Engineer: The target is the flavin prenyltransferase UbiX: MDVQRIIVAITGATGAIYGVRLLEALRECPGVETHLILSNWAEKTIELETNYTVDSVRKIAHYCHELRNVGAPIASGSFQSSGMVVIPCSMKTLSAIAHGLAENLIIRAADVMLKERKKIILVPRETPLSAIHLENMLAVNRAGAYLVPPMPAFYNHPDSIDDLVNHLVGRVMDQLGLPHKLMRRWGEVGLVGARPVKLNKVEQTLISTTGFNV

The starting minibinder is: GKTSAELQQEIEEVEDDMKDMTEEFVEYAQDQTQRFKIAMKLASGKEKKALLKAYIKKMTRAIKLFLESMAEKAKKLEEVKAEKAAVDAAQ

Predicted structure:
């Protein structure tokens, strides 16, 4: 059985909940093995922004790696990783990836994914964006990284903050090619709680013959 | 026991951890401060007082966690430096 090894790095930008929710979603995927790396500040953003402890987050992952352990197997091209996600991706981490400054395990693993042309997804969160931020984003994109910034979507009619979080995580899961039920797809919105539309005879005939929906 | 070279590597690793943490903390704190400044520009007088209290509470907690983590790393750094000095003196 082919195990899909996914590296999940949580860095110190706001949005620790995105990383934790992704770990939870991946834990429910059969055949997925998660490898967690936390930046030093991310350990504190988890505490500051979520109801999780760092220890509880580590227990969600299958394996945890120390940020300073640049000799970890996930930092080798011979390790058969299927993908990597940096979620959230701090601007410091984005810049380090863009310039190949592999001074910790997160950047080292990202560098390996880029050079091996393996899937790497960055979830950068910063606003407003400077020209330097945009140049770094372009650089990682040209190097082969996917950028999935946490931009809220409302076409699914979210009812809560959790719906917005799940939508972002669902988009990351889609990019990874992994199944999930975190969000309603486009075209499914509007049927939940909706009353049946009462159509008269003419309207029913029109839909049946033209395919036009009211 | 650990060699002088191994202990020097540990010193550098702790120093790098402290630098990395500081850089991400500053980025985080700058973002929180920018959000506060925008909110204050949009707020009424009563809202401003409540926003200021919330900002101070949030930043105080973040600074406390940062300083506590840095103190823990500084203590580790001093312990490793002392061990290295002892190994070097025995040479």
């Amino acid at each position: 059985m082919d195990v899909q090894r996914i590296i999940v790095a949580i860095t110190g930008a706001t949005g620790a909940i995105y990383g934790v929710r992704l770990l939870e979603a991946l834990r429910e995927c059969p055949g997925v093995e998660t490898h967690l790396i936390l930046s030093n500040w991310a350990e504190k953003t988890i505490e500051l922004e979520t109801n999780y402890t760092v220890d509880s987050v580590r227990k969600i992952a299958h394996y945890c790696h120390e940020l300073r352990n640049v000799g970890a197997p996930i930092a080798s091209g011979s390790f058969q990783s299927s993908g990597m996600v940096v979620i959230p991706c701090s601007m410091k981490t984005l810049s380090a990836i863009a310039h190949g400054l592999a001074e910790n395990l997160i950047i080292r693993a990202a560098d390996v994914m880029l050079k091996e042309r393996k899937k790497i997804i960055l979830v950068p969160r910063e606003t407003p964006l400077s020209a330097i931020h945009l140049e770094n984003m372009l650089a990682v994109n040209r190097a082969g990284a996917y950028l999935v910034p946490p931009m809220p979507a409302f076409y699914n009619h979210p009812d809560s903050i959790d719906d917005l979080v799940n939508h972002l995580v669902g988009r990351v899961m889609d990019q990874l090619g992994l199944p999930h039920k975190l969000m309603r797809r486009w075209g499914e919105v509007g049927l939940v709680g909706a009353r049946p539309v009462k159509l008269n005879k003419v309207e029913q005939t029109l839909i049946s013959t033209t395919g036009f929906n009211v | 026991g650990k060699t002088s070279a191994e202990l020097q590597q540990e010193i550098e690793e702790v120093e790098d951890d402290m630098k990395d943490m500081t850089e991400e903390f500053v980025e985080y704190a700058q973002d929180q401060t920018q959000r506060f400044k925008i909110a204050m520009k949009l707020a009424s007088g009563k809202e401003k007082k409540a926003l200021l209290k919330a900002y101070i509470k949030k930043m105080t907690r973040a600074i406390k966690l940062f300083l506590e983590s840095m103190a823990e790393k500084a203590k580790k750094l001093e312990e490793v430096k002392a061990e290295k000095a002892a190994v070097d003196a025995a040479q």

All structures and binding effects here are computed predictions that experiments would have to confirm.

What does I38->A do in the binder's first helix?

Analyst: It is predicted to be neutral. Neither isoleucine nor alanine keeps a steady contact with UbiX, which probably explains the indifference. The starting design remains the baseline.

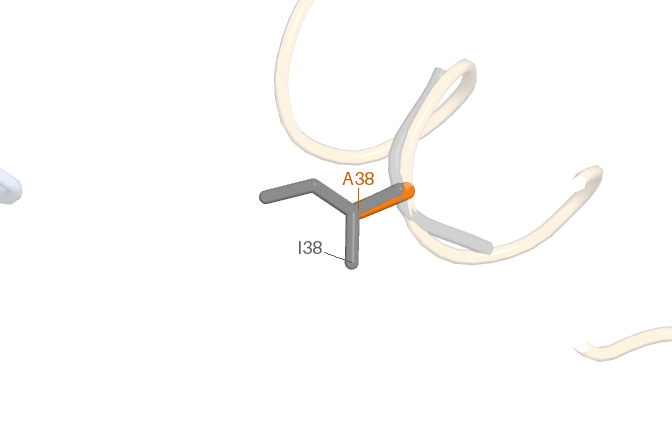
Binder change I38->A, with the old side chain gray and the new orange; target residues, blue in other close-ups, are too distant to appear. Here and below, any dashes link polar atoms that lie close in one sampled model; the discussion ignores those that don't recur across predictions.

Engineer: What about E24->S, F25->L and Y28->I in the same helix?

Analyst: That mutant is far inferior by the score. In the baseline, binder E24 hydrogen-bonds to target S39, S90 and the G12 backbone. Binder F25 and Y28 rest against target W41, and Y28 also hydrogen-bonds to target E49. With the smaller replacements, no reliable binding arrangement emerges, though the blame cannot be divided among them.

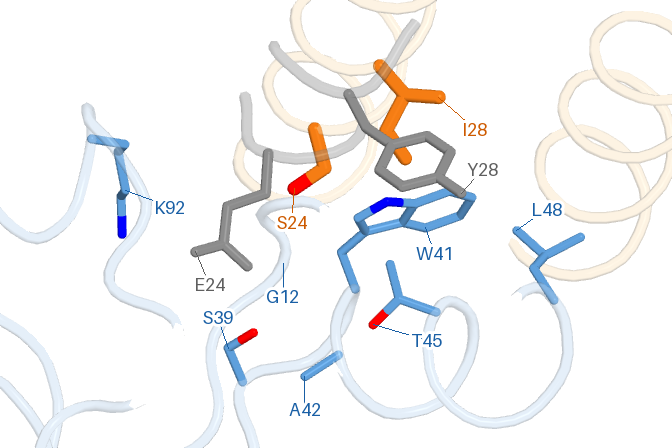
E24->S and Y28->I, overlaid on the baseline's pose, near target G12, S39, W41 and L48.

Engineer: And E27->I alone?

Analyst: It underperforms in silico. Binder E27 accepts hydrogen bonds from the backbone of target M91 and K92, which an isoleucine side chain cannot do. That is a plausible cause, but the mutant's placement is uncertain.

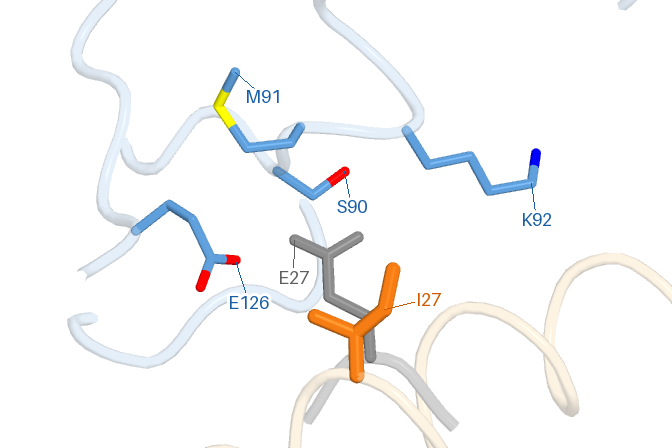
E27->I beside target S90, M91, K92 and E126.

Engineer: How does D16->A fare, earlier in that helix?

Analyst: It is predicted to be beneficial and becomes the baseline. Binder D16 forms a salt bridge with target R68, whereas alanine only grazes it. Elsewhere, binder K73 gains a hydrogen bond to target N40. The bridge may be dispensable because binder D17 and D20 already pair with R68, but the contacts do not fully explain the gain.

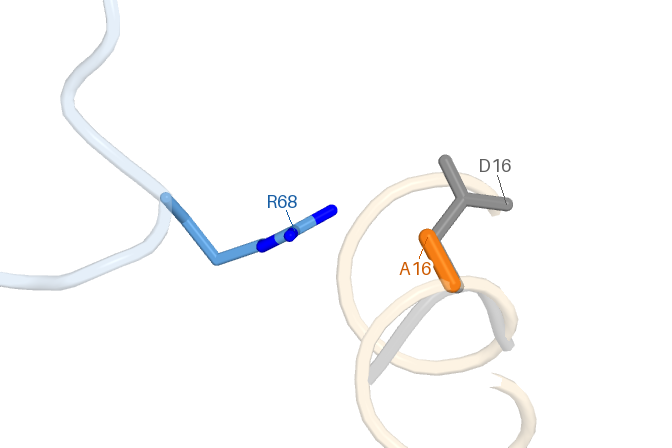
D16->A beside target R68.

Engineer: With A16 in place, what does E23->R do?

Analyst: The mutant is inferior by the score. Both side chains lie against target K92, but arginine brings a positive charge to that lysine, which is probably unfavorable. Binder Y28 also loses contact with target A13.

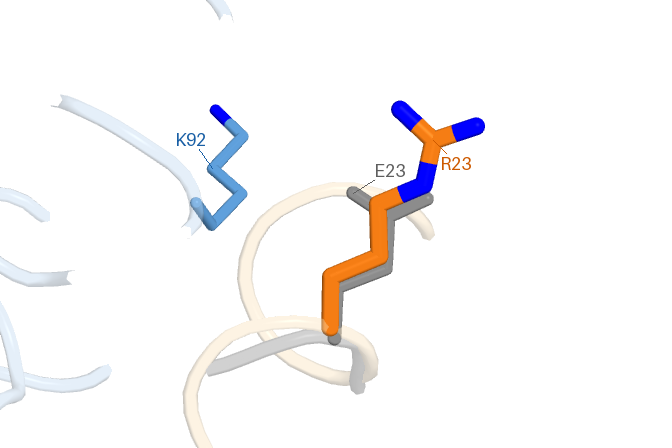
E23->R beside target K92.

Engineer: Suppose D17->L is combined with L51->V and R61->W in the second helix.

Analyst: The combination is predicted to be strongly deleterious. Binder D17 has a salt bridge to target R68 and a hydrogen bond to target N40, neither possible for a leucine side chain. Binder L51 touches target L206, while binder R61 meets target L48 and hydrogen-bonds to the E47 backbone. The mutant cannot be placed confidently, and any of these changes could be responsible.

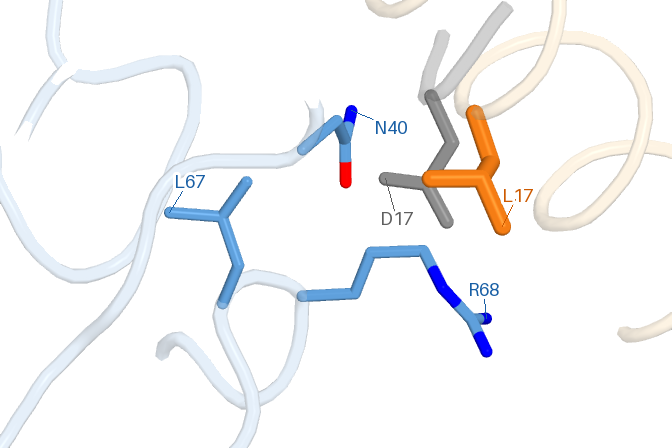
D17->L near target N40, L67 and R68.

Engineer: What about D20->E and Q32->I in the first helix, with F66->L in the second?

Analyst: This mutant outperforms the baseline in silico, so all three changes carry forward. Binder D20 forms salt bridges with target R68 and K92. The longer glutamate keeps the R68 bridge, still touches K92 and reaches target N104 for a hydrogen bond, despite approaching the target's acidic E103. Binder I32 gives up glutamine's faint contact with target T14, and binder L66 meets target W41 as phenylalanine does.

Binder R61 and K73 lose their hydrogen bonds to the target, and binder A62 leaves target L48. Glutamate's reach may outweigh those losses, but no change is isolated here.

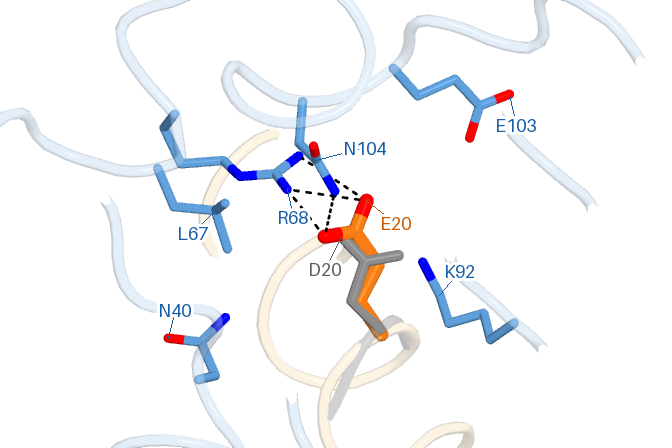
D20->E among target R68, K92, E103 and N104.

Engineer: From there, how do E20->D, E23->Q and L66->S compare?

Analyst: Together they are far inferior by the score. Binder D20 regains the salt bridge to target K92 but loses the bond to N104. Binder Q23 still touches K92, now without a complementary charge, and binder S66 offers target W41 a small polar group in place of leucine's hydrophobic surface. Each could contribute, and binder R61 regaining its bond to the target E47 backbone does not compensate.

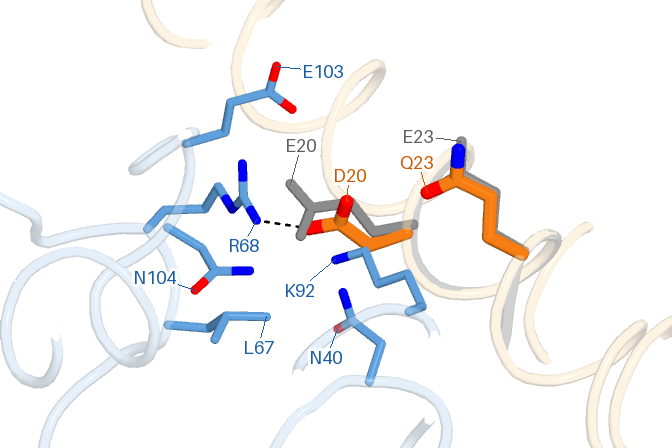
E20->D and E23->Q near target R68, K92, E103 and N104.

Engineer: And E24->L, E27->Y and R61->I?

Analyst: That mutant underperforms severely in silico, with no dependable pose. It removes the binder carboxylates that hydrogen-bond to target S39, S90 and T93 and the backbone of G12, M91 and K92. Losing that network is a likely cause, although replacing binder R61, which lies against target L48, may also matter.

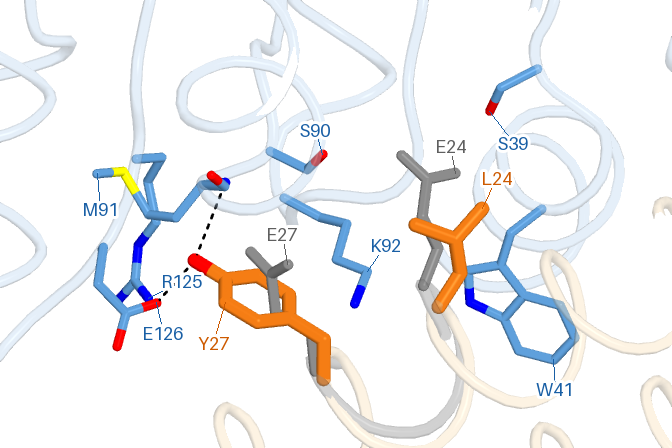
E24->L and E27->Y near target S39, W41, S90, M91 and K92.

Engineer: What happens with E20->P?

Analyst: It is predicted to be highly deleterious, and the binder's position becomes uncertain. Proline cannot reproduce glutamate's links to target R68 and N104. It also lacks the backbone amide hydrogen a helix relies on, so it may distort the first helix.

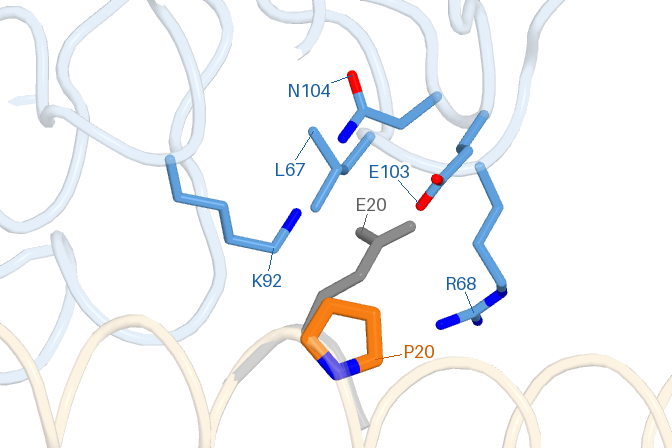
E20->P near target R68, K92 and N104.

Engineer: How about E27->W?

Analyst: By the score, it is much inferior. Tryptophan touches target K92 but loses glutamate's hydrogen bonds to the M91 and K92 backbone. Its bulk seems to shift the neighbors too: binder E24 loses its bond to target S90 and its packing against G12. New contacts, including a salt bridge from binder E23 to target K92, do not make up the difference. As with isoleucine, a hydrophobic side chain appears to be a poor substitute here.

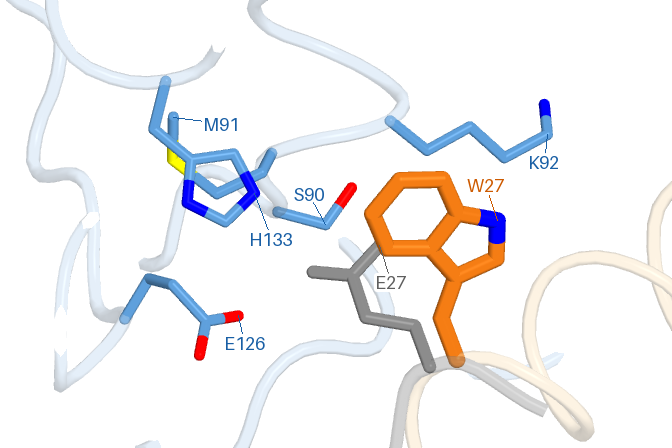
E27->W beside target S90, M91, K92, E126 and H133.

Engineer: What does M21->K do?

Analyst: It underperforms by a wide margin in silico. Binder M21, in the first helix, nestles against target N40, W41 and K44, while the mutant has no trustworthy placement. Lysine would put a positive charge beside K44 and into a packed site, which probably explains the drop.

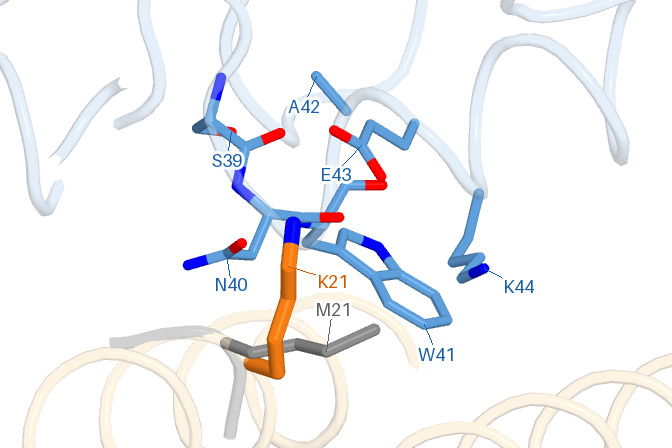
M21->K, overlaid on the baseline's pose, near target N40, W41 and K44.

Engineer: And E24->H by itself?

Analyst: The change is predicted to be strongly deleterious, leaving the binding arrangement unresolved. Binder E24 hydrogen-bonds to target S39, S90, T93 and the G12 backbone. Hydroxyls and backbone amides suit a carboxylate, and histidine's largely neutral ring probably cannot satisfy them together. This fits both combined mutants that replace E24.

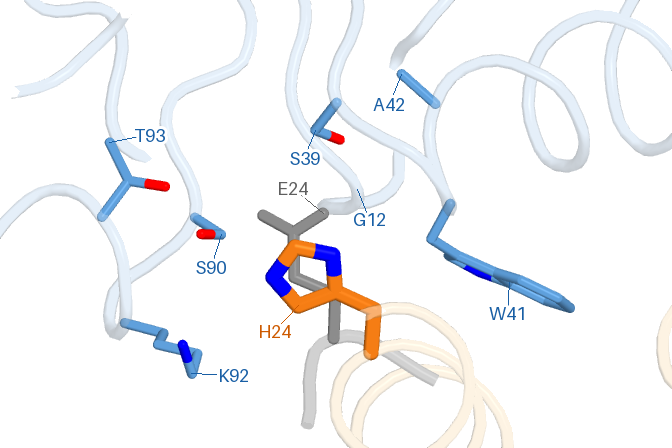
E24->H among target G12, S39, W41, S90 and T93.

Engineer: What about E13->N, toward the start of the first helix?

Analyst: It is superior by the score and joins the baseline. Glutamate and asparagine both rest against target R68, so the contacts do not explain the improvement.

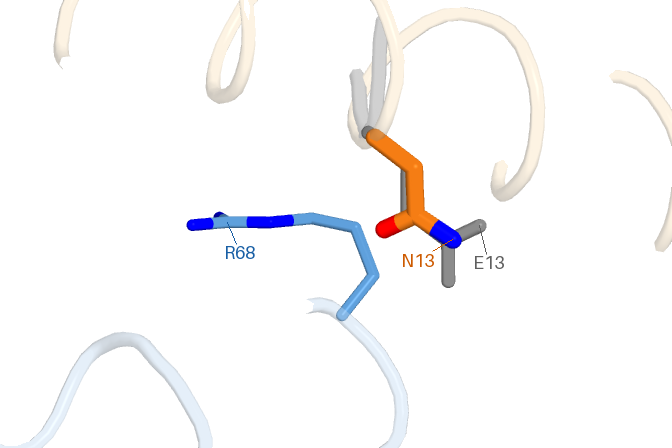
E13->N beside target R68.

Engineer: How does that baseline respond to N13->Q, D17->W and L65->Q?

Analyst: The mutant is far inferior by the score and has no convincing pose. In the baseline, binder N13 touches target R68, binder D17 bonds to target N40 and R68, and binder L65 lies against target K44 and L48. This again casts suspicion on removing D17, but that residue never changes alone, and a polar residue at 65 could also hurt.

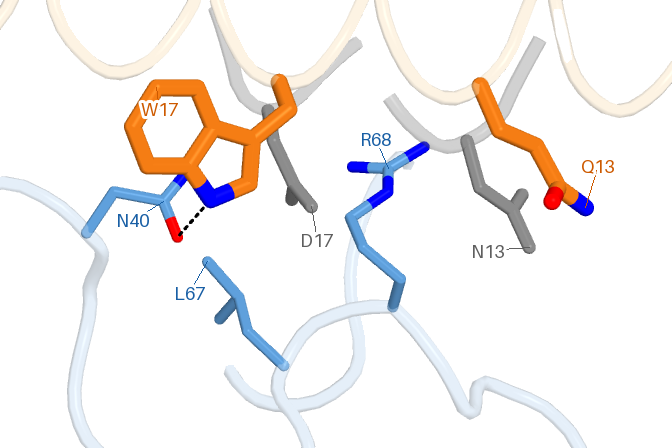
D17->W and N13->Q near target N40, L67 and R68.

Engineer: And E20->M?

Analyst: It greatly underperforms in silico. Methionine only brushes target T93 and N104, losing glutamate's salt bridge to R68 and hydrogen bond to N104. Binder D17 also lets go of target N40, although binder K73 picks it up. Since methionine suits helices, this suggests that position 20 needs its polar interactions as well as a helical backbone.

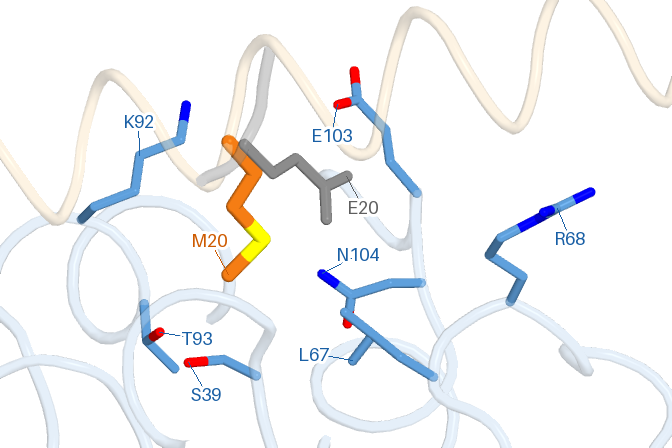
E20->M near target R68, K92, T93 and N104.

Engineer: Which design is best overall?

Analyst: The one carrying E13->N, D16->A, D20->E, Q32->I and F66->L. It is far superior to the start by the score, and its interface is predicted with confidence.

Its sequence is: GKTSAELQQEIENVEADMKEMTEEFVEYAQDITQRFKIAMKLASGKEKKALLKAYIKKMTRAIKLLLESMAEKAKKLEEVKAEKAAVDAAQ

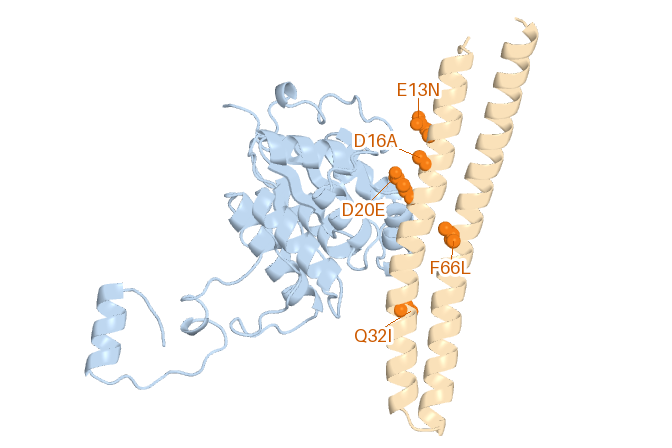
The final complex, with UbiX pale blue, the binder pale orange and side chains that differ from the start as orange spheres.

Engineer: What does this target want from a binder?

Analyst: The predictions favor a helix with precisely placed acidic side chains. Binder E24 sits among target G12, S39, S90 and T93, binder E27 meets the target M91 and K92 backbone, and binder E20 links target R68 and N104. Single changes support each of these. Binder D17 also appears useful against target N40 and R68, though that evidence comes from combined changes.

Alongside the acids, the predictions favor hydrophobic packing, with binder M21, F25, Y28 and L66 around target W41, and binder Y28 and L65 against target L48. Of those positions, only 21 is examined alone. Not every acid is needed, since alanine is preferred at binder position 16 and asparagine at 13.

The predictions argue against positive charge at binder positions 21 and 23, proline or methionine at 20, hydrophobic side chains at 27, and giving up the glutamate at 24.